Substitutions in a minibinder against a bacterial GNAT family N-acetyltransferase

Target, a bacterial GNAT family N-acetyltransferase: MIRRLKQSDVDKLEIMLKKISAFSEKEVEVAMELINITAFNTDQTDYNIFVYEDEGKIIGYHCTGKRPLTDAVYDLYWIVADPSAGKKGIGKNLIEHAEKFVKDSKGRWLLAETSSKESYAATRNFYLRNKYSIVSQINDFYSFGDNLLVFGKYFNNKNN

Starting binder: MEKEHLEHRGLAVDIEEEGGNVDVVVTSLDGKVSDEVGQKIAAEVKVHMEQTLARIAEFPGSPNADSYFMDKLAMKVQKAIDRLLDAL

Modelled complex:
């Protein structure tokens, strides 16, 4: 079941994030910053976090927010599946849920930024398998040979 | 060198960074906002951009973190504009 974040999920999410080999300790720290804001700041409306709970265990989550100064563009900040969960299709279920949430929120775009470097290849392939397209690219953005790639999916929320 | 362009409520905000120096220019696109108010907005945006760059420097090569930080900056710019214009 994919459901909204609860305060009791915070410590479990940190444990899960520390298992992700592609994430440095500093990236876990930033991901947890956003999780803590969403869980504990009751006045915030900027961030939307949903967790995938299976038999009492948290096996993934996604985080979106509407891009400021746009009328309908959403950013996917994190989408994470627990690699040790022993269950297929966690990432696909999470991104399909995020897409439905964005569509229900009248979003036009769901965008995700990633890198062209080898350590992000699995992330790029995940977006491609889920029918995302590269909609923007800035060469040498992070360093020489390491490009910024923007993956996107467009939602047709109005007729003509 | 980093460059950002934001538009909100008839203002254009141009942010440039080079060699650790942040320059912010606020332009009233319809002429309705005084230079004095524009300079107050620019000063606040400069502080926000300096703070954002400091966070980004802690997390090199992290697109997830960069996307989150730059959207936070845009939120702070929007809020600064709203607060200062609403006070007029």
């Amino acid at each position: 079941m994919i459901r909204r974040l609860k305060q009791s999920d915070v410590d479990k999410l940190e444990i899960m994030l520390k298992k992700i080999s592609a994430f440095s300790e500093k990236e876990v720290e930033v991901a947890m910053e956003l999780i803590n804001i969403t869980a504990f700041n009751t006045d915030q409306t900027d961030y939307n976090i949903f967790v995938y709970e299976d038999e009492g265990k948290i096996i993934g989550y996604h985080c979106t927010g509407k891009r400021p100064l746009t009328d309908a563009v959403y950013d996917l900040y994190w989408i994470v599946a627990d690699p040790s969960a022993g269950k297929k299709g966690i990432g696909k279920n999470l991104i399909e849920h995020a897409e439905k949430f964005v569509k229900d929120s009248k979003g036009r775009w769901l965008l995700a930024e990633t890198s062209s470097k080898e350590s992000y290849a699995a992330t790029r392939n995940f977006y491609l398998r889920n029918k995302y397209s590269i909609v923007s690219q800035i060469n040498d953005f992070y360093s020489f040979g390491d490009n910024l790639l923007v993956f996107g999916k467009y939602f047709n929320n109005k007729n003509n | 060198m980093e460059k950002e362009h934001l538009e909100h409520r008839g203002l254009a905000v141009d942010i440039e960074e080079e060699g650790g120096n942040v320059d912010v220019v606020v332009t009233s696109l319809d002429g309705k906002v005084s230079d004095e108010v524009g300079q107050k907005i620019a000063a606040e945006v400069k502080v926000h951009m300096e703070q954002t760059l400091a966070r980004i420097a802690e997390f090199p090569g992290s697109p997830n973190a960069d996307s989150y930080f730059m959207d936070k900056l845009a939120m702070k710019v929007q809020k600064a504009i709203d607060r200062l214009l609403d006070a007029l």

All structures and binding outcomes here came from prediction, not measurement.

1. With R55S and Y68V, the predicted interface was far worse than that of the starting binder, which remained the reference (the best design so far). Binder R55 had formed a salt bridge with target E33, while Y68 had hydrogen-bonded to E33 and nestled among target V30, L34, Y47, Y77 and W78. The variant could not be placed reliably. The shorter side chains probably fell short of these partners, though their effects could not be separated.

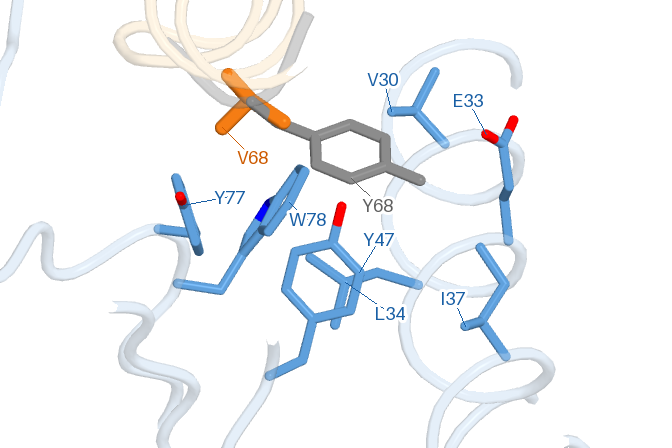
Y68V laid onto the earlier pose, with the old side chain gray, the new one orange, and target residues including V30, E33, Y47 and W78 blue. In every panel, a dashed line is a polar contact in that particular model; the text follows the consensus of the predictions, so the two can differ.

2. For F59V and N64S, the computed verdict was strongly unfavorable. In the reference, binder F59 lay against target K26 and V30, and N64 hydrogen-bonded to the backbone of target Y77 while touching W78. No dependable pose emerged to show which change mattered.

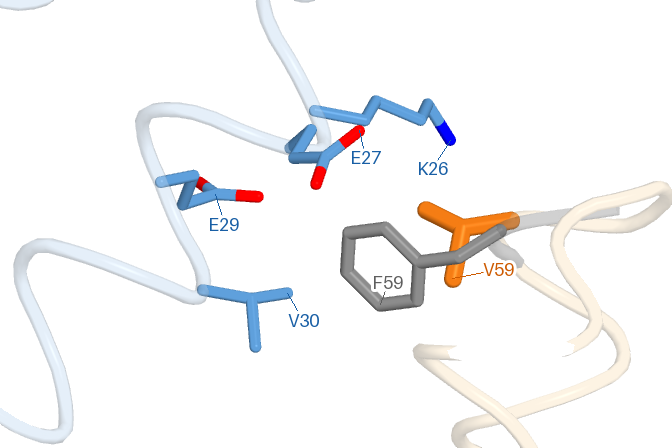
F59V laid onto the earlier pose, near target K26, E27, E29 and V30.

3. When H8F and M75Y were introduced, predicted binding weakened. Binder F8 touched target L69, as histidine had. Y75 kept target D46 and P68 and added a hydrogen bond to the K66 backbone, but lost Y47. A rigid ring may have fitted there less well than flexible methionine, although H8F could also have contributed.

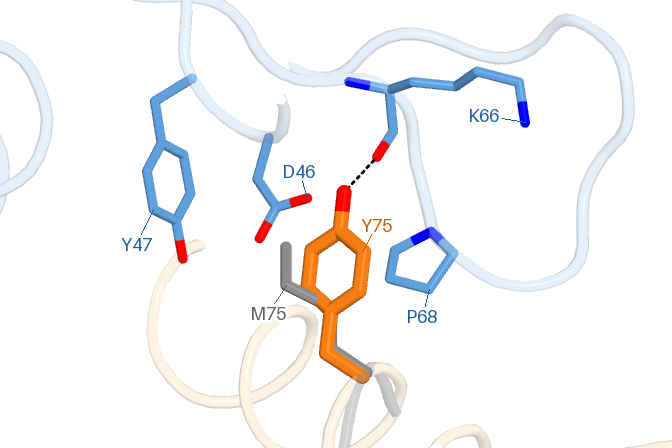
M75Y with target D46, Y47, K66 and P68.

4. Carrying E2R and E7R, the binder was greatly improved in predicted binding and became the reference. On its first strand, E2 had lacked a steady partner, whereas R2 rested against target F141. Position 7 only grazed target L69 before and after. Arginine's flat, charged end suits aromatic rings, and the added positive charge may also have complemented the site's acidic residues. Elsewhere, binder E58 gained a salt bridge with target K26.

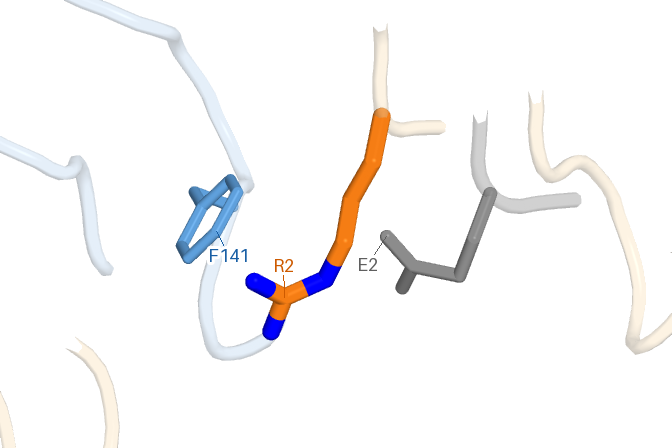
E2R with target F141.

5. S67R was likely an improvement and was carried forward. Serine, in the binder's second helix, had touched only target E113. Arginine formed a salt bridge with E113 and also reached target D75, Y77 and R67. Entering this acidic patch apparently outweighed both repulsion from the target's own R67 and the loss of the binder's E58 salt bridge. The backbone of binder G61 also gained a hydrogen bond to target Y120.

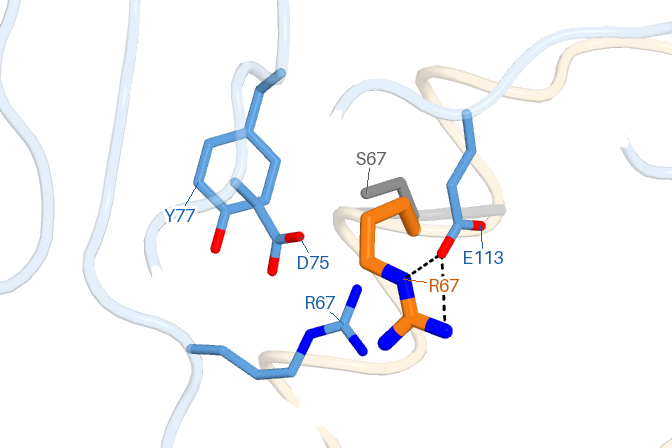
Binder S67R with target R67, D75, Y77 and E113.

6. The model suggested that E17A and F59V left affinity higher than before, and both joined the reference. Binder position 17 had no steady contact in either form. At loop position 59, valine kept target K26 and exchanged V30 for E27. F59V had also been part of design 2, so its effect may have depended on the surrounding sequence. The contacts did not clearly explain the gain.

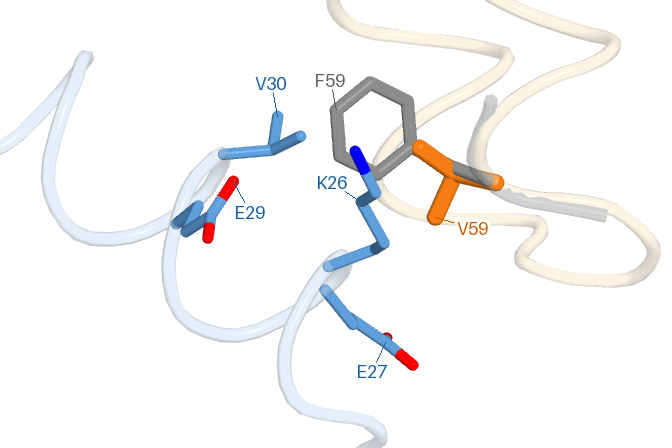
F59V with target K26, E27, E29 and V30.

7. With D71M, the modelled interface was worse than the reference's. Binder D71 had hydrogen-bonded to target Y77, despite lying near the like-charged D75. Methionine touched target Y47, P68 and Y77 but gave up that bond, and binder R67, Y68 and M75 lost some packing. A short polar side chain seemed to fit better than a longer hydrophobic one.

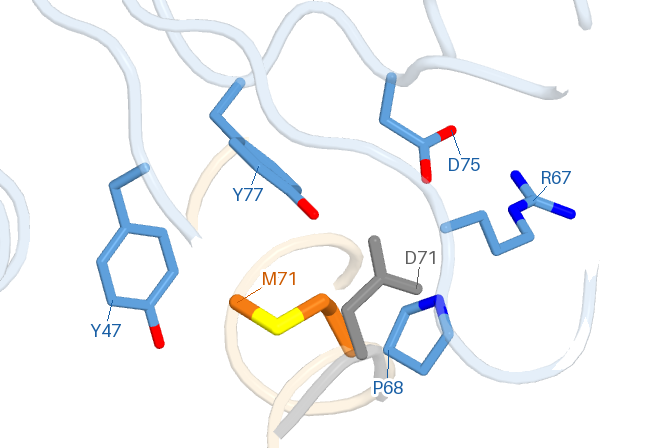
D71M with target Y47, P68, D75 and Y77.

8. For F69I and D71Y, the predicted verdict was strongly unfavorable. Binder I69 lost the contact phenylalanine had made with target V30. Y71 hydrogen-bonded to target D46 instead of Y77, and binder R67, Y68 and M75 again lost contacts. The resemblance to design 7 suggested that bulk at position 71 disturbed its neighbors, with F69I possibly adding to the cost.

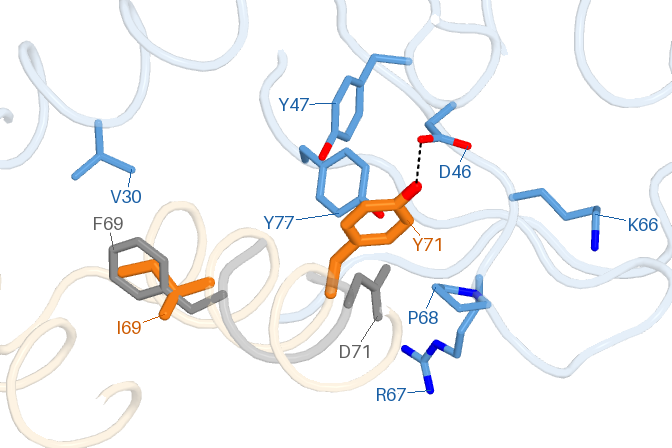
D71Y and F69I with target V30, D46, Y47, P68 and Y77.

9. When K40E and Q78M were introduced, predicted binding was essentially unchanged, and neither was kept. Binder position 40 made no steady contact with either charge. M78 lay against target L69 just as glutamine had, suggesting that this contact did not require an amide.

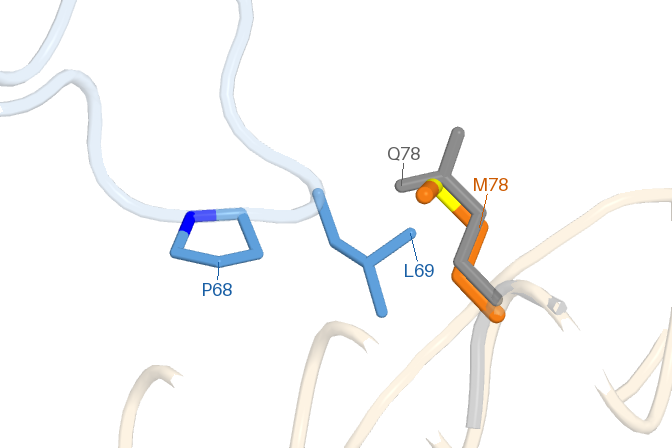
Q78M with target P68 and L69.

10. Carrying S62A and F69I, the binder was about level with the reference in computed binding and did not replace it. Binder A62 lost serine's hydrogen bond to target E27, perhaps offset by new packing of binder N64 against target Y77 and binder A65 against target W78. This time I69 stayed in contact with target V30, hinting that D71Y had been the larger problem in design 8.

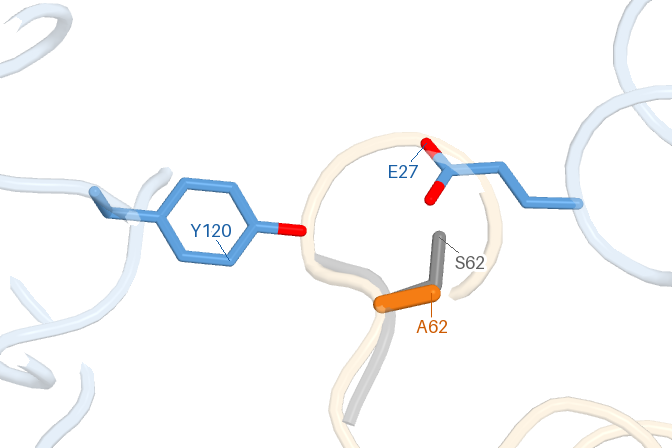
S62A with target E27 and Y120.

11. K72L was likely a wash and was not retained. Binder K72 had formed a salt bridge with target E33 in the starting design, but in the reference it only brushed E33, I37 and Y47. Leucine was similarly peripheral, so there was probably little to lose.

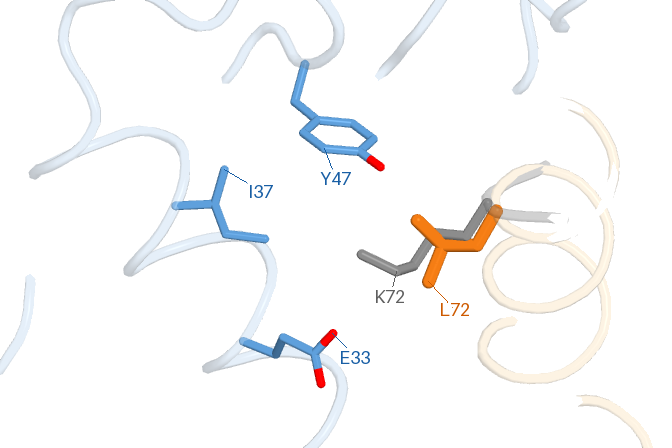
K72L with target E33, I37 and Y47.

12. The model suggested that A65R and Y68R left affinity lower than before. Binder R65 formed a salt bridge with target E27, and R68 with E33, yet both positions lost target V30. Binder S62 also lost its hydrogen bond to target E27, and positions 64 and 68 came away from target W78. The new charge pairs apparently did not repay the lost interactions on this partly hydrophobic surface.

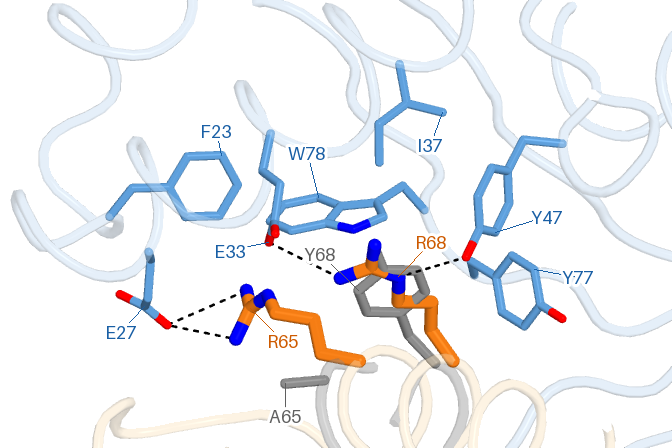
Y68R and A65R with target E27, E33, Y47, Y77 and W78.

13. With R67E and F69V, the predicted interface was far worse than the reference's, and the binder's placement was uncertain. Glutamate at binder position 67 would have faced target D75 and E113, plausibly turning attraction into repulsion. Valine at 69 may also have reduced packing against target V30, so the charge reversal could not take all the blame.

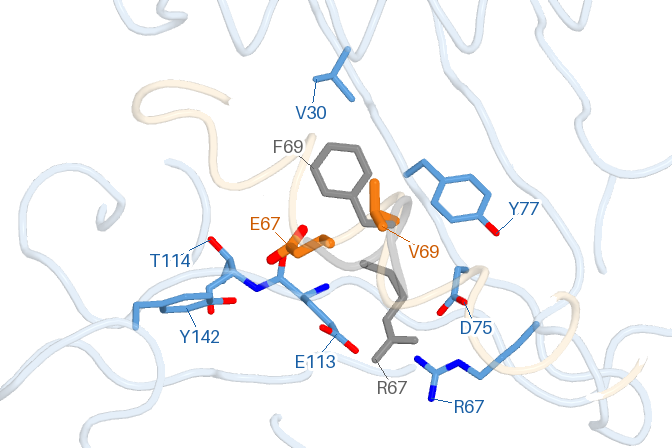
R67E and F69V laid onto the earlier pose, near target V30, R67, D75 and E113.

14. For V59W and A65S, the computed verdict was unfavorable. Binder W59 touched target K26 and V30 instead of K26 and E27, returning to the pattern of the original phenylalanine. S65 only skimmed target V30, where alanine had packed. Either the large ring or the added polarity beside V30 could have been responsible.

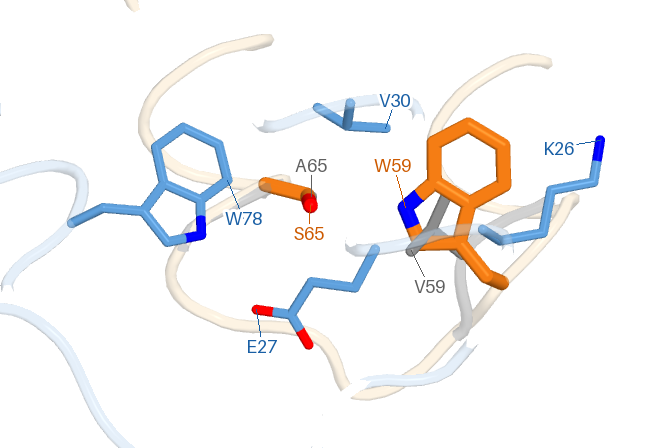
V59W and A65S with target K26, E27, V30 and W78.

15. When N64S and M75R were introduced, modelled binding stayed about the same, and the reference stood. Binder S64 preserved the hydrogen bond to the target Y77 backbone and the contact with W78. R75 kept methionine's partners, adding a salt bridge with target D46 and hydrogen bonds to Y47 and the K66 backbone. The cost of stripping water from these groups may have cancelled the benefit. V59 and S64 coexisted here, so their poor showing in design 2 seemed specific to that earlier background.

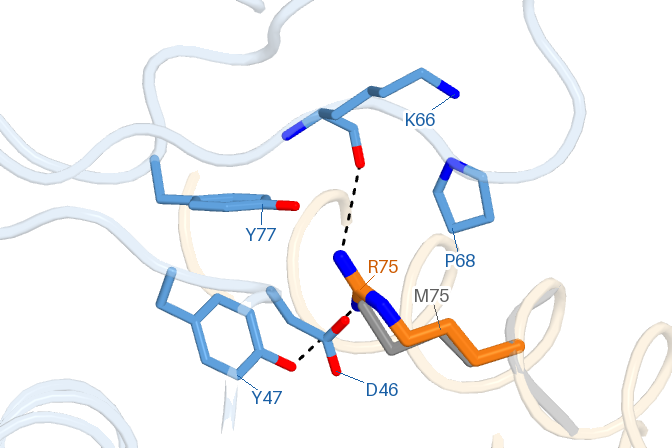
M75R with target D46, Y47, K66 and P68.

16. Carrying H8W and Y68M, the binder was essentially unchanged in predicted binding, and neither substitution was adopted. Binder W8 still lay against target L69. M68 lost the hydrogen bond to target E33 and the contact with Y47, but still packed against V30, E33, L34, Y77 and W78, while binder K72 gained a hydrogen bond to target Y47. Together with designs 1 and 12, this suggested that position 68 needed hydrophobic bulk more than a hydroxyl.

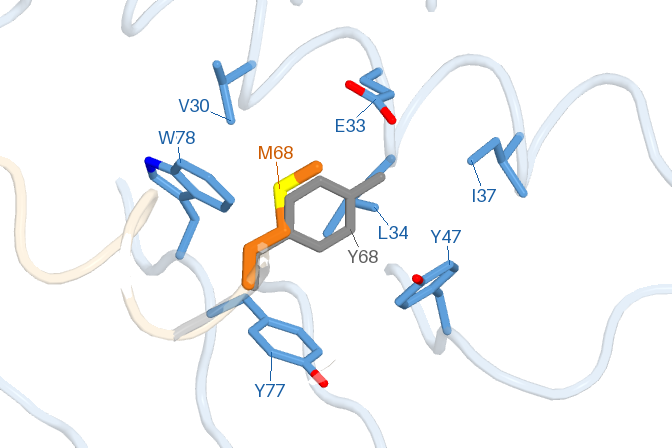
Y68M with target V30, E33, L34, Y47, Y77 and W78.

17. R2V was likely a large setback. Binder V2 lost target F141 and only grazed L69. The first strand appeared to shift, as binder M1 and H5 replaced L6 and H8 against target L69. This lone substitution showed that R2 mattered to the prediction, probably because its reach to F141 held the strand in place.

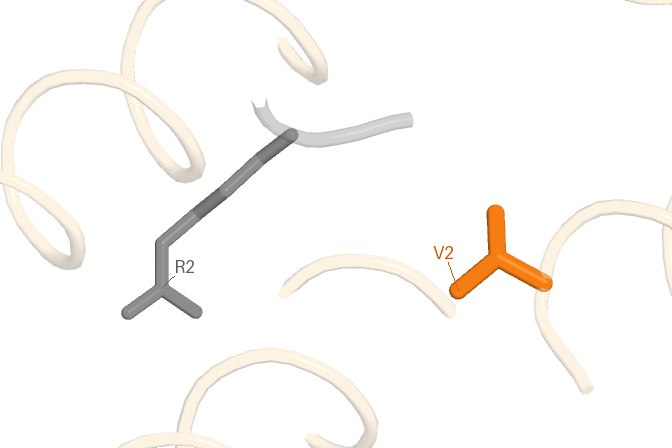
R2V, with the old binder laid onto the new pose.

The best overall was design 6, which carried E2R, E7R, E17A, F59V and S67R. It ranked far above the start and had a confidently predicted interface.

Final binder: MRKEHLRHRGLAVDIEAEGGNVDVVVTSLDGKVSDEVGQKIAAEVKVHMEQTLARIAEVPGSPNADRYFMDKLAMKVQKAIDRLLDAL

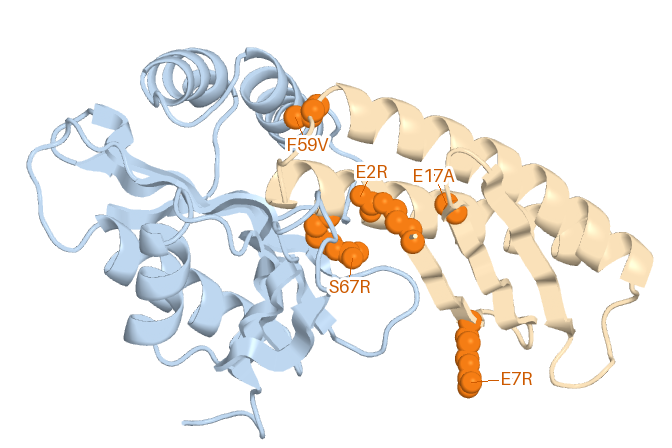
The whole final complex, with the target pale blue, the binder pale orange, and side chains that differ from the start as orange spheres.

Against this target, the predictions favored an interface centered on the binder's second helix. They preferred arginine at 67, facing target D75 and E113; a large, mostly hydrophobic residue at 68, among target V30, L34, Y77 and W78; and aspartate at 71, bonded to target Y77. Asparagine or serine at 64 could engage the target Y77 backbone, and flexible methionine or arginine at 75 could span target D46, Y47 and P68. Binder P63, against target Y120 and Y142, was never varied.

Outside that helix, the predictions favored arginine at 2 against target F141, with positions 6 and 8 covering target L69. The best design also had valine at 59 and kept R55 paired with target E33. The clearest things to avoid were valine at 2 and bulk at 71. Paired substitutions also cautioned, less directly, against an acid at 67, valine or arginine at 68, polar residues at 65, and large rings at 59 or 75. Extra salt bridges or hydrogen bonds did not by themselves ensure better predicted binding, particularly when existing packing was lost.